The starting design is an 80-residue minibinder that lies edge to edge with a β-strand of its target, an acyl-CoA thioesterase from Eubacteriales. The structures and binding effects described here, however plausible, are computed rather than measured.

Target sequence: MSQMRNDCVFFCPIRVRYGEVDQQGVVYNGNYVVYTDVAFEEFLRSKGYPYRKLVNEYASEVCHKKATFEYISSAFEGDMLEVGVRVVKVGNRSFTLGFEIYRQGEEDPLVTSEIVYVGYDTQKRSSRPITELMRKLLGA

Starting binder sequence: SDRFRVTFTYRNPIGERVTVTRSGRFPNSRIYAVDVRQDGDYVVVTVSFIDPDGNPRTRAFRYRMRGRRPRILSVRVEIS

In silico complex, binder last:
């Protein structure tokens, strides 16, 4: 069934709210992207390093290099979601996280995503190696 | 014709091309159109389909581009 749920190292609970759905009660799909952002930040926060701290104090800002989102079924207003985070790989200048969004109590995900993040030097506007701190937080 | 796949690209703050793929399926439905447009920094993919009851429906998929005044550079749409 869901081997991917067993591979997740972190789950972020998110309640779908009225302002996040259309008139038919279905989540605006831009919110799934936001849900992956929230889960990423909460994962880092759970390790003691909120993303803003990593950016401001540890030169660990990242940007997207590639993103995929697979829509499988809808979430509705009032659903309690669990956004699973999986570390797919950690490279020199990039790392890949997988996200699996589940309705609480369900084994199959509603949406899956894989995002490649690349280290970003804001001063030079260029890529940079993933910092040793970020590597440690990702379990590498 | 119940599946869609949209691939679009833009430039990130590093100036590198980012590839984004949005895909999915509407079981027991028939997709008849996919529209891709930019709304500010967002890419909006609108899928039009006939639902299982025979009614026309739409579903919108939004993605916020993270770039300096980003623009969609390319789009590929597949319905299958």

The binder's second strand forms the seam, with Thr19, Thr21 and Ser23 making backbone hydrogen bonds to the target's Ala67, Phe69 and Tyr71. At one end, a binder loop carrying Pro13 and Ile14 rests against target Cys63 and Tyr120. Alongside the seam, the binder's fifth strand sets Phe61 against target Asn29 and Tyr71, and Tyr63 against target Phe69. Just beyond that strand, binder Arg66 forms a salt bridge with Asp37 on a target helix. This design is the first running best.

Trial 1 mutates binder Ile14 to Tyr and Arg62 to Leu. Predicted affinity for the target: much worse. Ile14 had nestled among target Cys63, Val118, Tyr120, Ser126 and Ser127, while Arg62, on the fifth strand, only grazed the helix. The variant has no reliable pose, so there are no new contacts to inspect and neither mutation can be singled out.

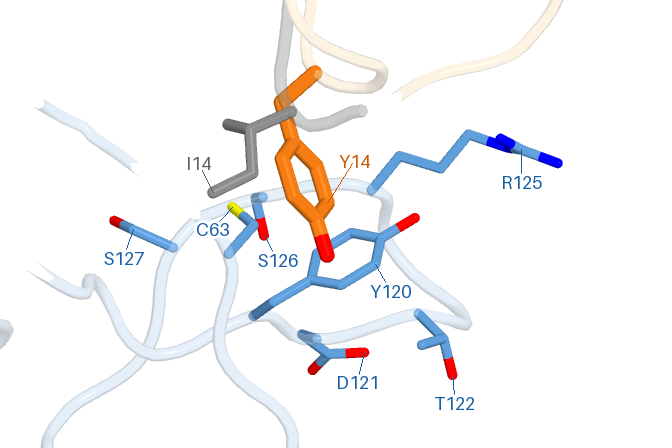
Ile14 to Tyr overlaid on the earlier pose, with the old side chain in gray, the new one in orange, and target residues including Cys63 and Tyr120 in blue. In every panel, a dashed line is a polar contact in that particular model; the discussion ignores those that don't recur across predictions.

In trial 2, Val18 to His with Ser23 to Gln renders the binder far less potent in predicted binding. Both sit on the pairing strand, where Val18 leaned on target His64 and Lys65, and Ser23 hydrogen-bonded to target Glu70. Larger polar side chains might disturb this seam, but no dependable pose emerges to confirm it.

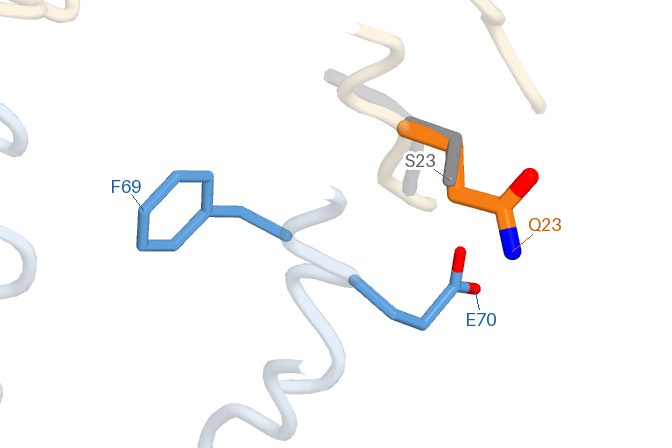
Ser23 to Gln overlaid on the earlier pose, beside target Phe69 and Glu70.

According to the structural model, trial 3's Arg71 to Glu sharply decreases binding. This binder loop position has no lasting contact with the target before or after the charge reversal, yet the binder docks differently. The local contacts don't explain why.

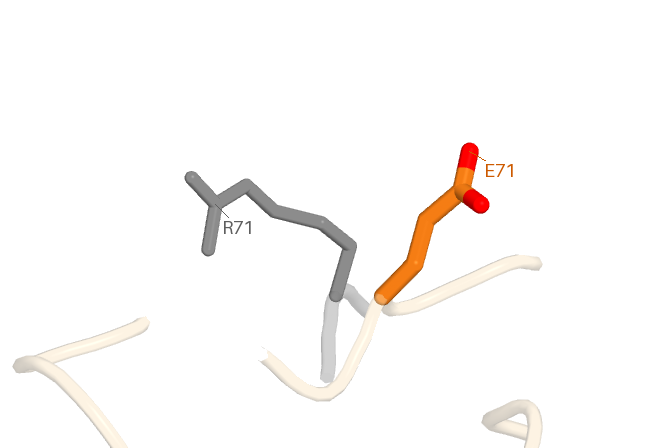
Arg71 to Glu, with the old binder overlaid on the new pose and no target residue close enough to draw.

Trial 4 mutates Gly24 to Leu and Arg66 to His, and predicted affinity falls steeply. Gly24, on the pairing strand, had brushed target Glu70 and Tyr71, while Arg66 paired with target Asp37 and lay against His64. A shorter, mostly neutral histidine is a poor salt-bridge partner, and leucine needs more room than glycine. Either could matter, but the variant cannot be placed with confidence.

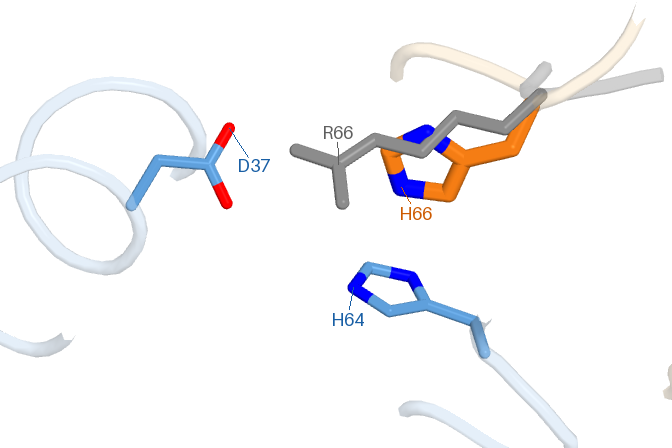
Arg66 to His overlaid on the earlier pose, near target Asp37 and His64.

In trial 5, Ile14 to Tyr with Phe26 to His is predicted to make the binder much less potent. These loop residues supplied nonpolar contacts at opposite ends of the seam, Ile14 around target Cys63 and Phe26 on target Tyr71. Altering both ends at once may be too disruptive, though without a trustworthy pose that remains a guess.

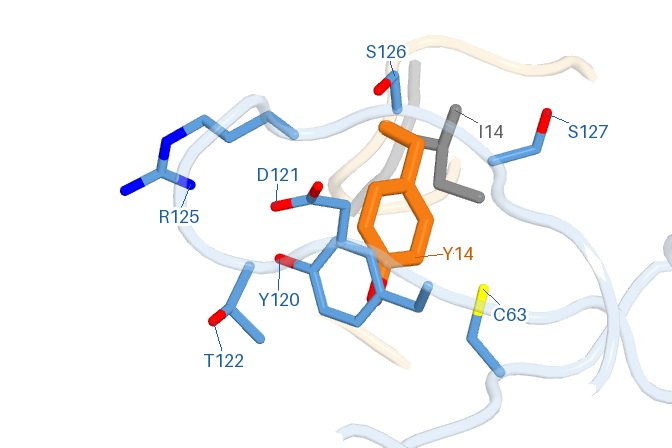
Ile14 to Tyr overlaid on the earlier pose, near target Cys63, Tyr120 and Arg125.

According to the model, trial 6's Pro13 to Ala and Ala60 to Val greatly decrease binding. Pro13 had rested on target Cys63 and Tyr120, and Ala60, on the fifth strand, just reached target Asn29. Losing proline could loosen the loop, or valine could crowd the helix. No convincing pose is available to separate these possibilities.

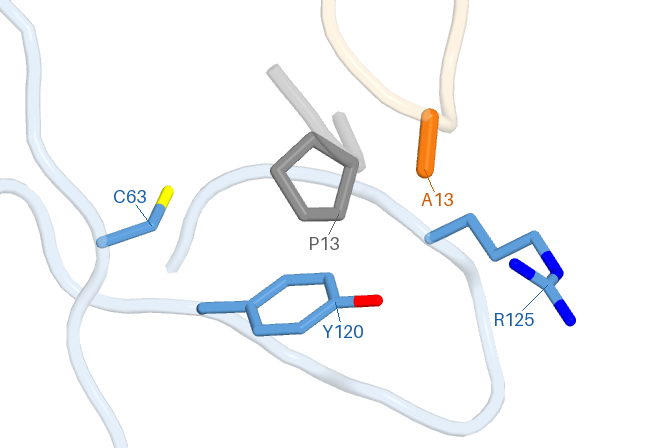
Pro13 to Ala overlaid on the earlier pose, with target Cys63, Tyr120 and Arg125.

Trial 7 mutates binder Ser74 to Asp. Predicted affinity: about the same. Neither side chain keeps in contact with the target from this spot on the sixth strand. Elsewhere, binder Arg25 gains a backbone hydrogen bond with target Tyr71 and Arg66 loses its salt bridge to target Asp37, changes that may offset each other. The starting design remains the running best.

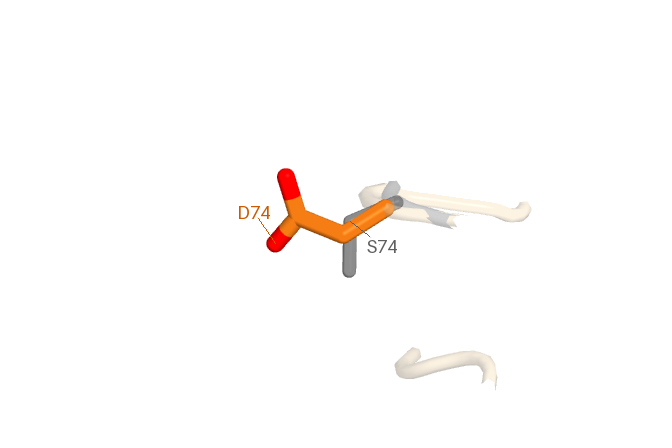
Ser74 to Asp, with no target residue close enough to draw.

In trial 8, Arg22 to Leu with Arg71 to Glu renders the binder far more potent in predicted binding. On the pairing strand, Arg22 had hydrogen-bonded to target Asn29 and lain against Phe69. Leucine gives up the bond and keeps the packing, while Glu71 still makes no steady contact. Since Arg71 to Glu fared badly alone, leucine is the likelier source of the gain, perhaps because it covers an aromatic surface without burying a charge, although the two mutations could act together. Both are carried forward in the new running best.

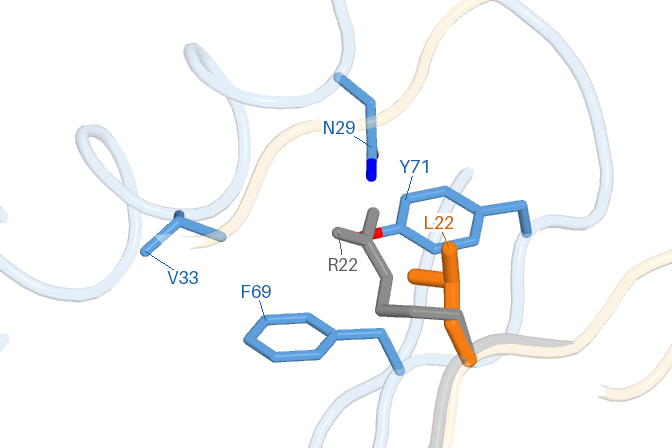
Arg22 to Leu, among target Asn29, Val33, Phe69 and Tyr71.

According to the model, trial 9's Gly24 to Gln leaves binding essentially unaffected. Glutamine settles against target Tyr71, which glycine only skimmed, and binder Thr19 gains a backbone bond with target Lys65. Among other shifts, binder Tyr63 stops packing against target His64. There seems to be room for a side chain here but little reward, and the mutation is not kept.

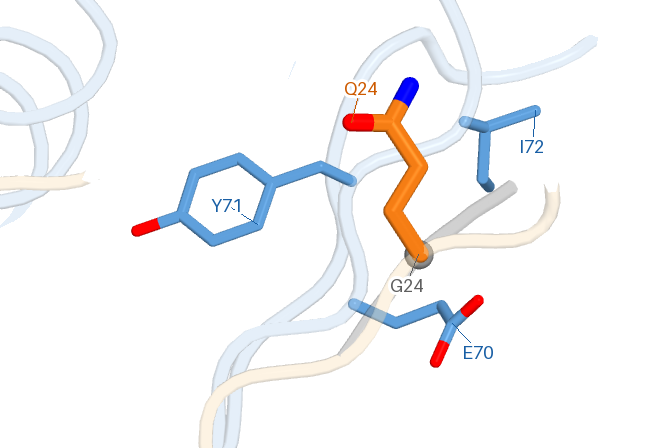
Gly24 to Gln, beside target Glu70, Tyr71 and Ile72.

Trial 10 mutates Arg62 to Glu. Predicted affinity: improved. In the running best, the arginine lay against target Tyr28 and Gly30, whereas glutamate hydrogen-bonds to the Gly30 backbone. Gly30 sits in the first turn of a helix, where free backbone NH groups often welcome a negative charge, which plausibly explains the gain. Binder Thr19 also adds a backbone bond with target Lys65, though some packing against target Val118 and His64 is lost. Glu62 joins the running best.

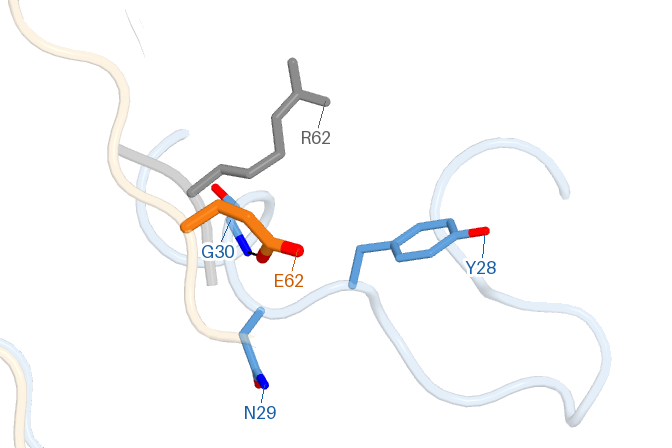
Arg62 to Glu, next to target Tyr28, Asn29 and Gly30.

In trial 11, Val18 to Ile with Glu62 to Lys is predicted to leave the binder far less potent. Isoleucine meets target His64 and Lys65 just as valine did, but lysine loses the backbone hydrogen bond and only grazes target Gly30 and Tyr71. A positive charge at the start of the helix is the likelier cause, although the extra bulk at position 18 cannot be ruled out.

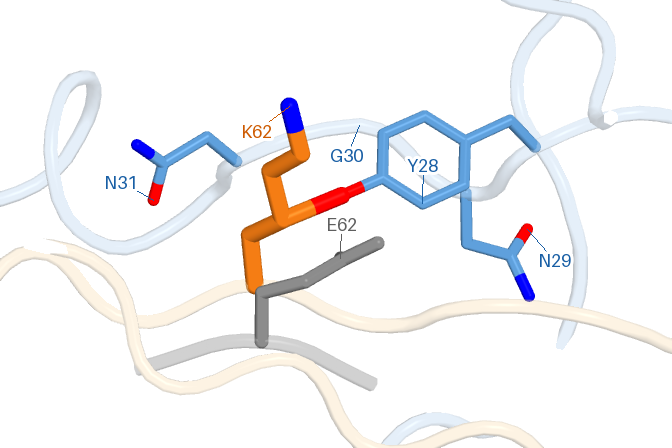
Glu62 to Lys, near target Tyr28, Asn29, Gly30 and Asn31.

According to the model, trial 12's Ser23 to Leu makes little difference to binding. The backbone bonds to target Phe69 and Tyr71 survive. Leucine rests against target Glu70 where serine had hydrogen-bonded to it, and binder Arg3 loses its salt bridge to that same glutamate. The backbone may matter more than the side chain here, and serine stays.

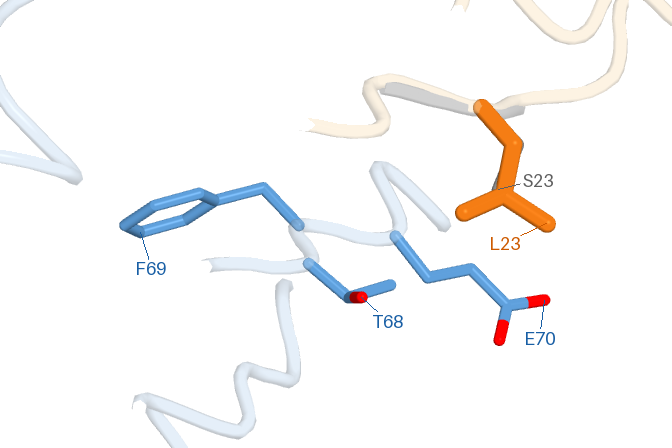
Ser23 to Leu, alongside target Thr68, Phe69 and Glu70.

Trial 13 mutates Ile14 to Arg and Leu22 to Arg, and predicted affinity drops sharply. In the running best, Ile14 covers the target patch around Cys63 and Tyr120, and Leu22 touches both target Phe69 and Tyr71. Putting charges on these largely nonpolar surfaces is probably costly, and it also restores the Arg22 and Glu71 combination from trial 3. With no reliable pose, each mutation's share is unknown.

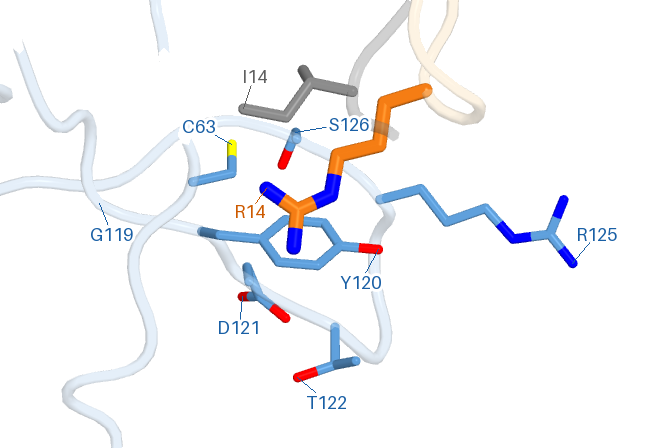
Ile14 to Arg overlaid on the earlier pose, near target Cys63, Tyr120 and Arg125.

In trial 14, Ile14 to Tyr with Thr19 to Tyr renders the binder neither more nor less potent in the prediction. Tyr14 still meets target Cys63 and Tyr120, trading contacts with Arg125, Ser126 and Ser127 for a hydrogen bond to target Glu61. Tyr19 preserves the strand pairing, while binder Asn12 and Tyr63 lose their hydrogen bonds to target His64. Tyrosine can evidently fit at position 14 in this setting, which cautions against blaming it alone for trials 1 and 5. Neither mutation is kept.

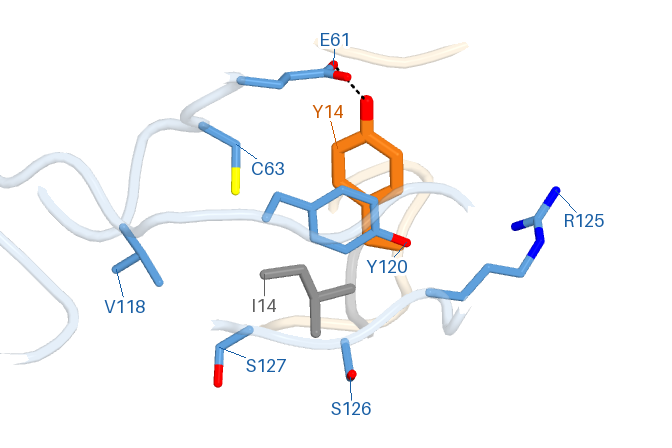
Ile14 to Tyr, among target residues including Glu61, Cys63 and Tyr120.

According to the model, trial 15's Arg17 to Glu and Glu62 to Gln decrease binding. Position 17, on the pairing strand, keeps its backbone hydrogen bond to target Lys65. Gln62 loses the bond to target Gly30 and merely brushes the helix, and binder Ala60 loses its bond to target Asn29. Glutamine is close to glutamate in shape, so the negative charge may be what counts, though the charge reversal at position 17 could also contribute.

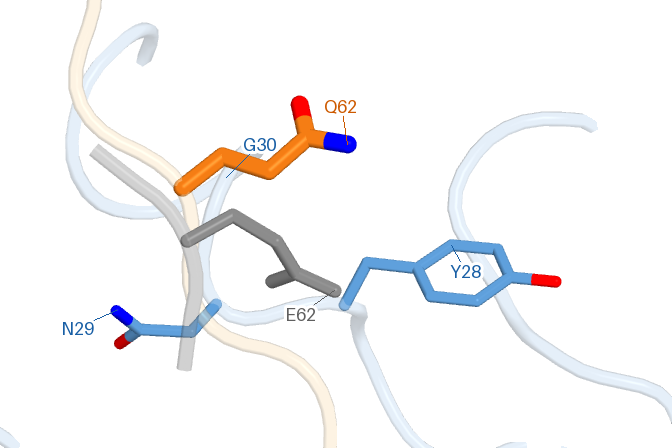
Glu62 to Gln, beside target Tyr28, Asn29 and Gly30.

Trial 16 mutates Leu22 to Ala. Predicted affinity: worse. Alanine hardly reaches target Phe69 and Tyr71, the rings that leucine covered, and the hydrogen bonds from binder Ala60 and Glu62 to the helix disappear as well. This lone mutation suggests that position 22 needs enough nonpolar bulk to fill the space.

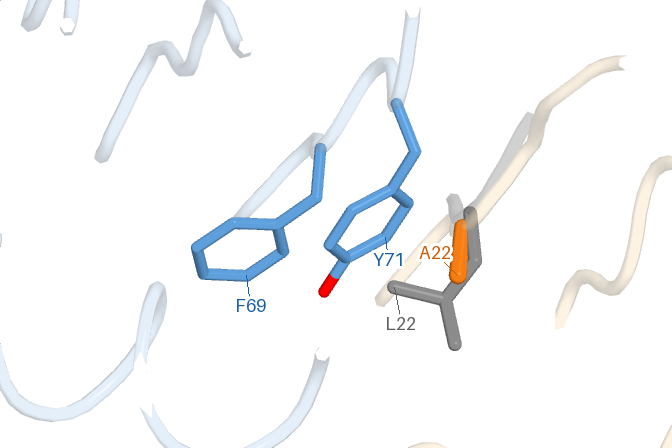
Leu22 to Ala, facing target Phe69 and Tyr71.

In trial 17, Ala60 to Pro with Tyr63 to Phe leaves the binder's predicted potency about the same. Proline retains the backbone hydrogen bond to target Asn29. Phenylalanine loses tyrosine's hydrogen bond to target His64 but still sits against Val33 and Phe69, suggesting that the ring matters more than the hydroxyl. The running best is unchanged.

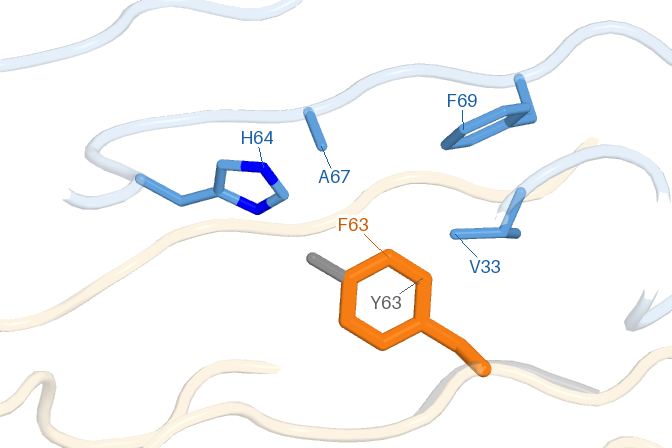
Tyr63 to Phe, among target Val33, His64, Ala67 and Phe69.

The best design overall is the one from trial 10, which carries Arg22 to Leu, Arg62 to Glu and Arg71 to Glu. Its interface is modelled with confidence, and its predicted binding is far better than the starting design's.

Final binder sequence: SDRFRVTFTYRNPIGERVTVTLSGRFPNSRIYAVDVRQDGDYVVVTVSFIDPDGNPRTRAFEYRMRGRRPEILSVRVEIS

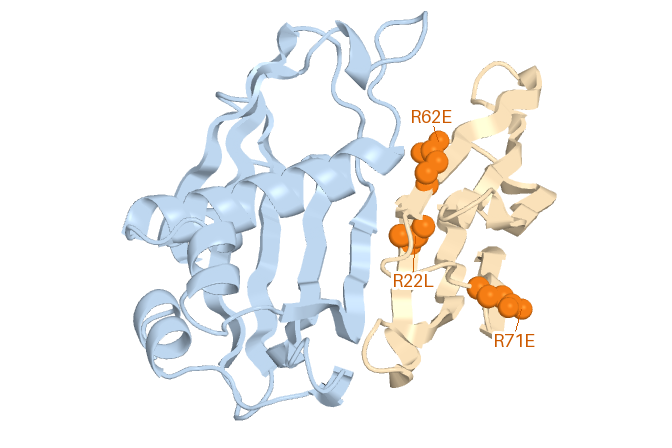
The whole final complex, with the target in pale blue, the binder in pale orange, and side chains that differ from the start as orange spheres.

Against this target, the predictions favor a binder strand that pairs with the edge running from target Lys65 to Tyr71. Binder positions 19, 21 and 23 do this through their backbones, and 19 and 23 can accept some larger side chains. Beside the seam, target Phe69 and Tyr71 are best served by nonpolar cover: a leucine-sized side chain at binder position 22, accompanied by aromatic rings at 61 and 63. At binder position 62, the predictions favor glutamate, which accepts a hydrogen bond from the start of the target helix.

At the loop end, the best model keeps binder Pro13 and a bulky, uncharged residue at 14 against target Cys63 and Tyr120. It also has salt bridges from binder Arg3, Glu16 and Arg66 to target Glu70, Lys65 and Asp37, although the first and last each vanish in a variant with little predicted cost. The predictions argue against arginine or a very small side chain at position 22, and against a positive charge at 62. They also counsel care away from the interface, where one charge reversal is enough to alter the modelled pose.